User: The target is an ACT domain-containing protein from a Gammaproteobacteria bacterium, possibly just one domain of it, and the binder is an antibody Fv.
Target sequence: MVRYLIRLQDLPGTLSDITEAIGDAGGNIVEVSHQRMFSNLSVKDAGLYLTVKTRGASQSQDILQRLMGLSYETTLLQG
Starting Fv: VH: QVQLQESGPGLVEPSGTLSLTCAVSGGSVTSSAAWTWVRQTPGTGLEWIGEIKSDGSTTYNPSLKSRVTISVDKSKNQFSLKLSSVIAADTAAYYCARGSARGSLIRYWGQGTLVTVSS VL: DIQMTQSPSSLSASVGDRVSITCRASQNVLLYLNWYQQKPGKAPKLLINAATNLQSGVPSRVSGSGSGTDFTLTISSLQSEDFATYYCQQYYRSSKTFGQGTKVEIK

Computed backbone of the complex, before any changes:
Amino acid sequence: MVRYLIRLQDLPGTLSDITEAIGDAGGNIVEVSHQRMFSNLSVKDAGLYLTVKTRGASQSQDILQRLMGLSYETTLLQG
Amino acid sequence: QVQLQESGPGLVEPSGTLSLTCAVSGGSVTSSAAWTWVRQTPGTGLEWIGEIKSDGSTTYNPSLKSRVTISVDKSKNQFSLKLSSVIAADTAAYYCARGSARGSLIRYWGQGTLVTVSS
Amino acid sequence: DIQMTQSPSSLSASVGDRVSITCRASQNVLLYLNWYQQKPGKAPKLLINAATNLQSGVPSRVSGSGSGTDFTLTISSLQSEDFATYYCQQYYRSSKTFGQGTKVEIK
Repeated sequence: MVRYLIRLQDLPGTLSDITEAIGDAGGNIVEVSHQRMFSNLSVKDAGLYLTVKTRGASQSQDILQRLMGLSYETTLLQG
Repeated sequence: QVQLQESGPGLVEPSGTLSLTCAVSGGSVTSSAAWTWVRQTPGTGLEWIGEIKSDGSTTYNPSLKSRVTISVDKSKNQFSLKLSSVIAADTAAYYCARGSARGSLIRYWGQGTLVTVSS
Repeated sequence: DIQMTQSPSSLSASVGDRVSITCRASQNVLLYLNWYQQKPGKAPKLLINAATNLQSGVPSRVSGSGSGTDFTLTISSLQSEDFATYYCQQYYRSSKTFGQGTKVEIK
């Protein structure tokens, strides 16, 4: 399993893009967690943590590229 | 699944206003998307006109920005294009389209409608 | 703003040929380049997002490469349904710009 962090300010509807991209790559979303990102920046910042079951590193990287291609600021977290 | 259909006058007088609507079916215009207009001529090819997002924000092609308004009618599940002060060069096929939430790609397109600017 | 120049403007090819179309941006657009296919009388169809991301339902003989200012669309073994006009499109900034198109014709 791998985890992605998507930095976003708008959650509703954004999930539709995200789930479509993961599904198109053949991934399976196991868990979604929305948390506020606390830093030296505004409290309006938010993060979406996605746990995705993937078949391997190639698919995990493909998902990352698809999320970035939809203009979502995405980090592949070490799992 | 989402279907888009352009409608509006096919002929517009010079200096008038081109006005088109796009009927959305199989989905809601309030969905998170970039509701988009693109036009096409044989001479200039595809030209992005602009988009309106679910939060109401608009982004327009800088070369057209002074003449373009894109808006949403939630009650009719439609979005629209107005292009003012039209000239012959505005003669084109006009497409409405649904882009991804951030406007990064356009997957769903209408069939296109020809608008001619002529007296 | 950002100009997209495609090369060639047209080409003639036979079924089975390998064809490549290039797209050059007037400034760095990173990976933010899409490819569309359009057949006569039809709306454009998205093939590739972000230089390399093949869209669902697009055959694997179609591929994209490049980044920055130079991008390529390749069809490894041309089929009859691939005769169409192809457009690149940048989305690096808020405005979007298409290339002028490349027409792929049957020889």
Where is the site?

Advisor: It covers helical residues from T14 to D24 and from Q65 to L70, loop residues L11 to G13, S71 and Y72, and Q9 on a strand. Binder residues are marked HC (heavy chain) or LC (light chain), numbered sequentially along each chain; unmarked residues are the target's. All structures and binding outcomes here are computed predictions, not measurements.

User: What does S to G at HC position 32 do?

Advisor: The serine, in CDR-H1, rests against G13. Removing its side chain is predicted to stabilize the complex, so this mutant becomes the running best. Glycine only grazes P12 and G13, but HC A101 now packs against G13, suggesting that the loops settle together more easily.

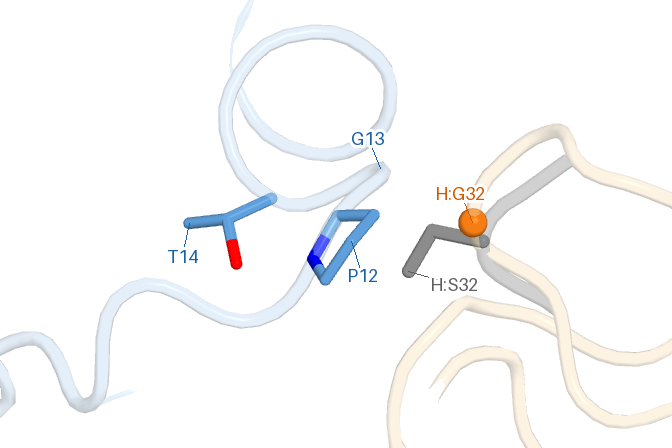
HC S to G at position 32 beside P12, G13 and T14, with old side chains gray, new ones orange and target residues blue. Throughout, dashed lines are the polar contacts of just the one model drawn; the text follows the consensus of the predictions, so the two can differ.

User: What about HC S to L at 100 and A to V at 101, with LC Y to D at 32 and L to I at 54?

Advisor: HC S100 brushes D17 and L70, and LC Y32 brushes M68. HC A101 contacts G13 and hydrogen-bonds to D17 through its backbone, as LC L54 does to R66. The combination is predicted to destabilize the complex greatly. No reliable binding arrangement emerges, and no single substitution can be blamed.

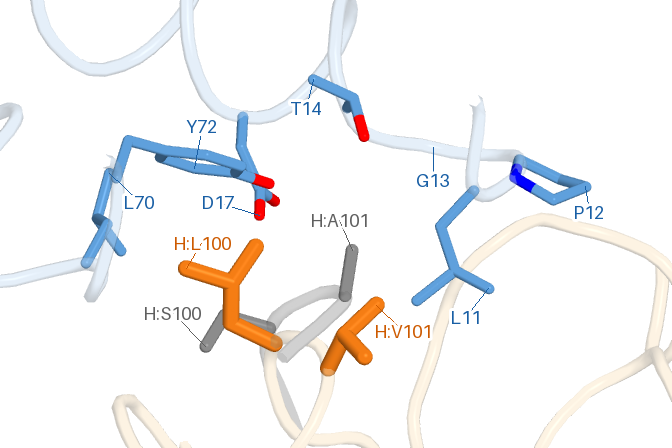
HC S to L at 100 and A to V at 101, overlaid on the earlier pose near G13, D17 and L70.

User: And S to D at HC position 104?

Advisor: This CDR-H3 serine lies against L70 and hydrogen-bonds to its backbone and to S71. Aspartate is predicted to destabilize the complex severely. It keeps the packing and the S71 bond but loses the L70 bond, and LC N49 loses its bond to G69, despite a few new contacts elsewhere. A carboxylate probably cannot replace a hydroxyl donor facing backbone oxygens.

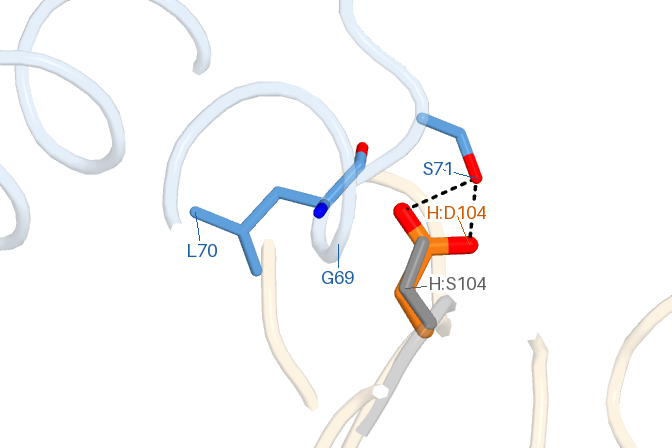
HC S to D at 104, with G69, L70 and S71.

User: Suppose HC takes G to L at 32, S to M at 100 and R to G at 107, and LC takes Y to P at 32?

Advisor: HC R107 forms a salt bridge with E20, while the other three touch the target lightly. Together, these substitutions are predicted to destabilize the complex sharply, leaving no dependable pose. Losing the salt bridge may contribute, but its effect is not isolated.

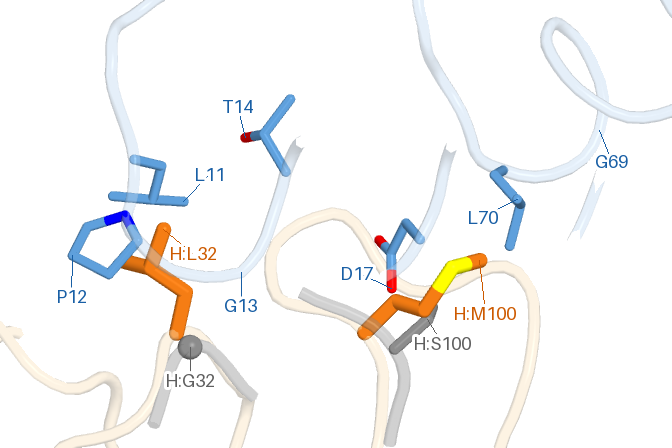
HC G to L at 32 and S to M at 100, overlaid on the earlier pose near P12, G13, D17 and L70.

User: How about S to R at HC position 104?

Advisor: This again replaces the serine bonded to L70 and S71. A large destabilization is predicted, with no trustworthy placement of the antibody. Arginine can donate hydrogen bonds but is probably too long, so this spot seems to need both small size and a donor.

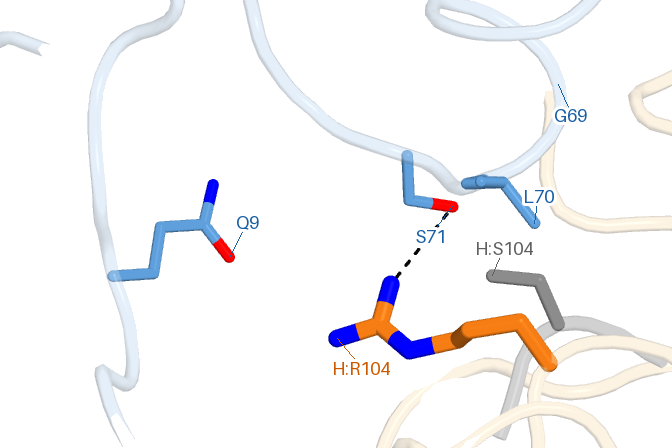
HC S to R at 104, with Q9, G69, L70 and S71.

User: What happens with N to W at LC position 53?

Advisor: The asparagine, in CDR-L2, hydrogen-bonds to the Q65 backbone and leans on R66. Tryptophan is predicted to destabilize the complex. It reaches A21, R66 and L70, but the Q65 bond disappears, as do the bonds from LC N49 to G69 and LC L54 to R66. The extra packing apparently cannot repay those losses.

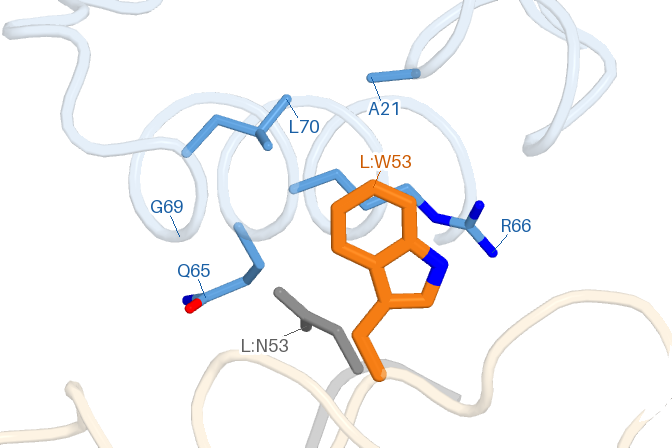
LC N to W at 53, with A21, Q65, R66 and L70.

User: And N to Q at that position?

Advisor: Replacing the same Q65-bonded asparagine with a longer amide is also predicted to destabilize the complex. Glutamine still meets R66 but misses the Q65 backbone. Both substitutions lose that bond, which suggests asparagine has the reach it requires.

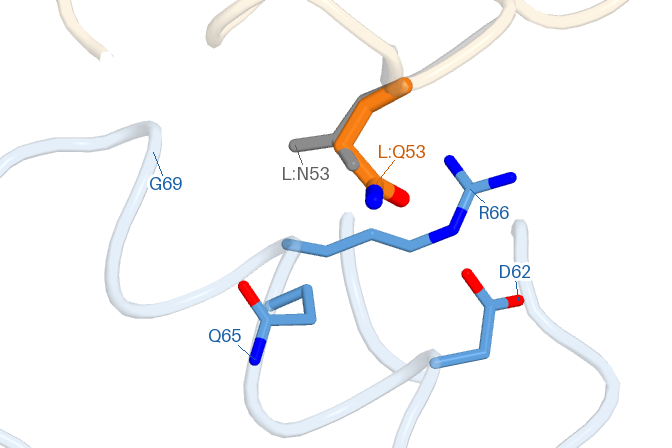
LC N to Q at 53, with Q65, R66 and G69.

User: What does A to Y at LC position 50 do?

Advisor: The alanine makes only faint contact with G69. Tyrosine is predicted to stabilize the complex and joins the running best. It lies across Q65, M68 and G69, and LC N53 gains packing against Q65. Glycine has no side chain, so G69 likely leaves a flat patch that suits a ring.

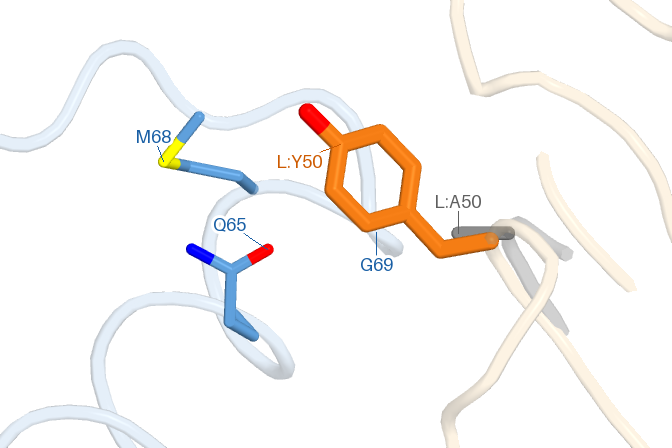
LC A to Y at 50, with Q65, M68 and G69.

User: And I to L at HC position 106?

Advisor: The isoleucine has no consistent target contact. Predicted stability is essentially unchanged, and the running best stays. Leucine makes no lasting contact either, which probably explains the indifference.

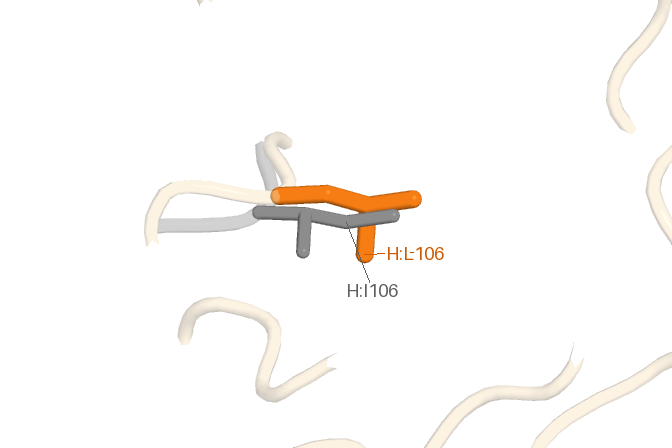
HC I to L at 106, with no target residue near enough to draw.

User: What about S to V at LC position 56?

Advisor: The serine just skims D24. This mutant is predicted to be about as stable as the running best and does not replace it. Valine packs against D24, but a nonpolar group beside a carboxylate presumably gains little.

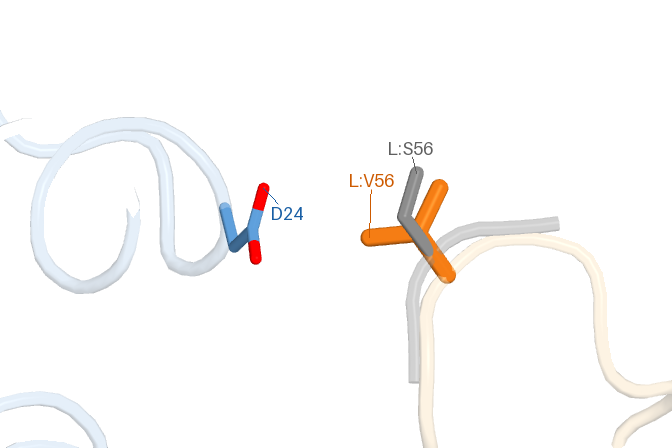
LC S to V at 56, with D24.

User: How does Y to L at LC position 91 fare?

Advisor: This CDR-L3 tyrosine hydrogen-bonds to the G69 backbone. The substitution is predicted to destabilize the complex. Leucine, shorter and lacking a hydroxyl, loses steady contact, and a new bond from HC S104 to the G69 backbone seems not to compensate.

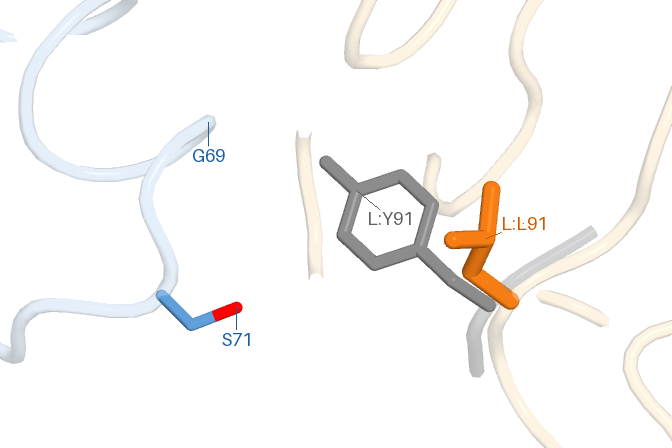
LC Y to L at 91, with G69 and S71.

User: What if HC takes S to N at 100, L to I at 105 and I to L at 106, with LC S to V at 56?

Advisor: HC S100 brushes D17 and L70, HC L105 packs against L70, HC I106 has no steady contact, and LC S56 skims D24. The set is predicted to stabilize the complex, and all four enter the running best. HC N100 packs against D17 and hydrogen-bonds to both D17 and the L70 backbone. HC I105 keeps the L70 contact, LC V56 meets D24, and HC L106 stays clear. The asparagine bridge is a plausible cause, since the substitutions at 106 and 56 are neutral alone, but it is never separated from the one at 105.

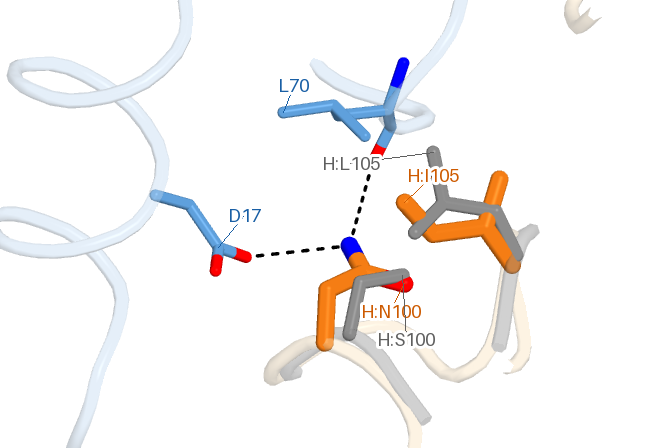
HC S to N at 100 and L to I at 105, with D17 and L70.

User: And R to F at HC position 102?

Advisor: The arginine lies along S71 and Y72. Phenylalanine is predicted to destabilize the complex markedly. The antibody adopts a different pose, with the ring among A21, I22, A25, R66, L67 and L70. That largely hydrophobic patch may attract the ring at the expense of the original interface.

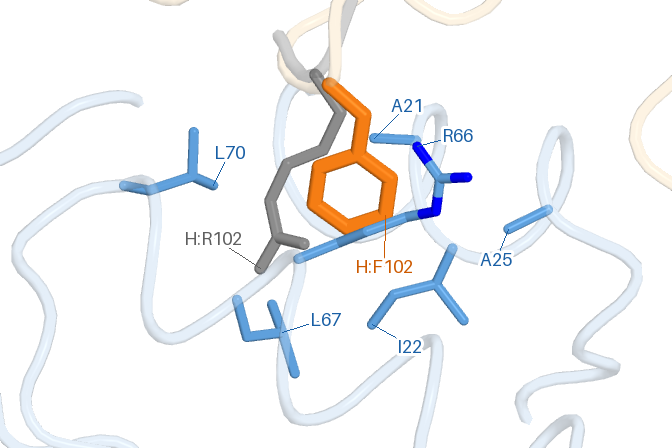
HC R to F at 102 in superimposed designs, with A21, I22, A25, R66, L67 and L70.

User: What does N to E at LC position 49 do?

Advisor: This framework asparagine sits against G69 and hydrogen-bonds to its backbone. Strong destabilization of the complex is predicted. Glutamate only grazes R66, G69 and L70, although HC R107 gains a salt bridge with D24 and HC N100 packs against L70. As at HC 104, a carboxylate is probably a poor partner for backbone oxygens.

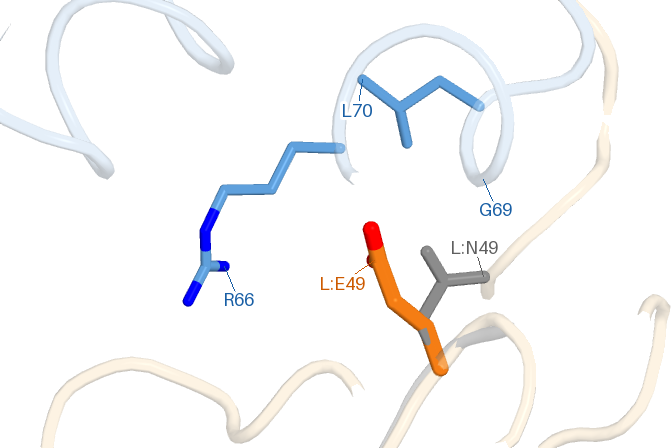
LC N to E at 49, with R66, G69 and L70.

User: What about Y to M at LC position 50?

Advisor: The tyrosine covers Q65, M68 and G69. Methionine is predicted to destabilize the complex. It touches the same residues, so the contacts do not explain the loss, though a flexible chain may fit less snugly than a ring.

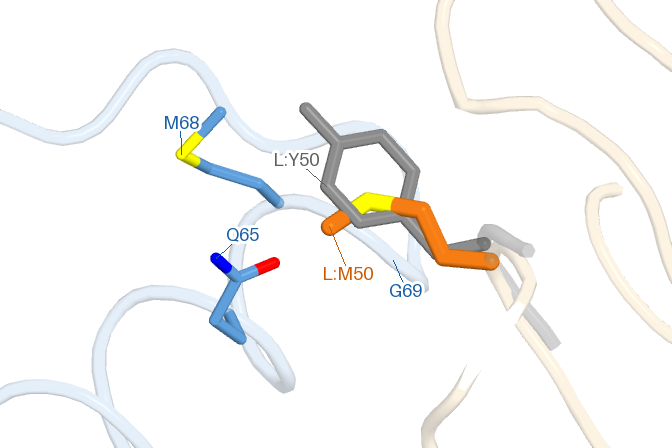
LC Y to M at 50, with Q65, M68 and G69.

User: And HC G to L at 32, K to R at 53 and D to T at 55, with LC Y to F at 50?

Advisor: HC G32 grazes P12 and G13, HC K53 grazes L11, HC D55 packs against L11, and LC Y50 covers Q65, M68 and G69. This mutant is predicted to destabilize the complex. LC F50 keeps those partners and HC L32 meets G13, but HC R53 and T55 have no steady contact, and HC S54 leaves P12. CDR-H2 pulling away may be responsible, though no substitution is isolated.

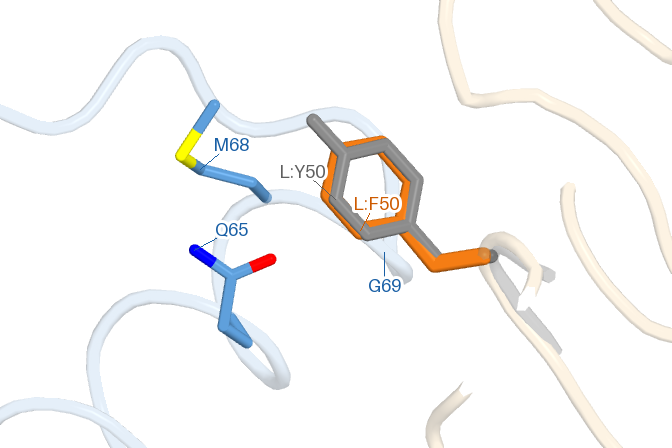
LC Y to F at 50, with Q65, M68 and G69.

User: Which design is best overall?

Advisor: It carries HC G32, N100, I105 and L106 with LC Y50 and V56. Its complex is predicted to be far more stable than the starting one, with a confidently modelled interface.
Final Fv: VH: QVQLQESGPGLVEPSGTLSLTCAVSGGSVTSGAAWTWVRQTPGTGLEWIGEIKSDGSTTYNPSLKSRVTISVDKSKNQFSLKLSSVIAADTAAYYCARGNARGSILRYWGQGTLVTVSS VL: DIQMTQSPSSLSASVGDRVSITCRASQNVLLYLNWYQQKPGKAPKLLINYATNLQVGVPSRVSGSGSGTDFTLTISSLQSEDFATYYCQQYYRSSKTFGQGTKVEIK

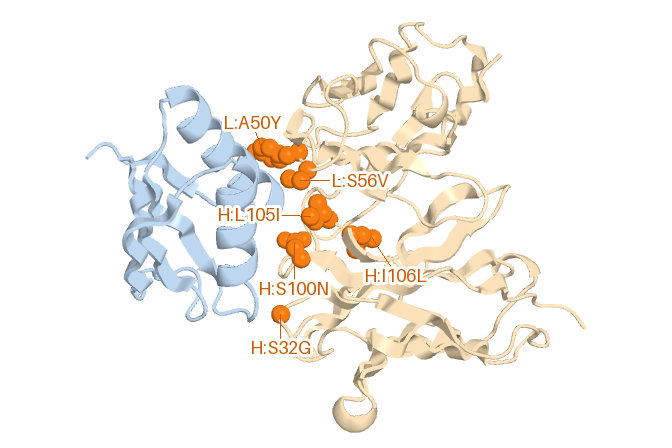
The final complex, with the target pale blue, the binder pale orange and side chains that differ from the start as orange spheres.

User: What does this target want from a binder?

Advisor: The predictions favor well-placed, neutral hydrogen-bond donors along the backbone from Q65 to L70: LC N53 for Q65, LC N49 and Y91 for G69, and a small serine at HC 104 for L70. They also favor tyrosine at LC 50 over the G69 patch, glycine at HC 32 near G13, and arginine at HC 102 along S71 and Y72.

With less direct evidence, they support HC N100 bridging D17 and L70, an aliphatic residue at HC 105 against L70, HC R107 paired with E20, and CDR-H2 contact with L11 and P12. HC 106 and LC 56 tolerate the substitutions tried. The predictions argue against acids at HC 104 or LC 49, longer side chains at HC 104 or LC 53, phenylalanine at HC 102, and trading backbone hydrogen bonds for hydrophobic bulk.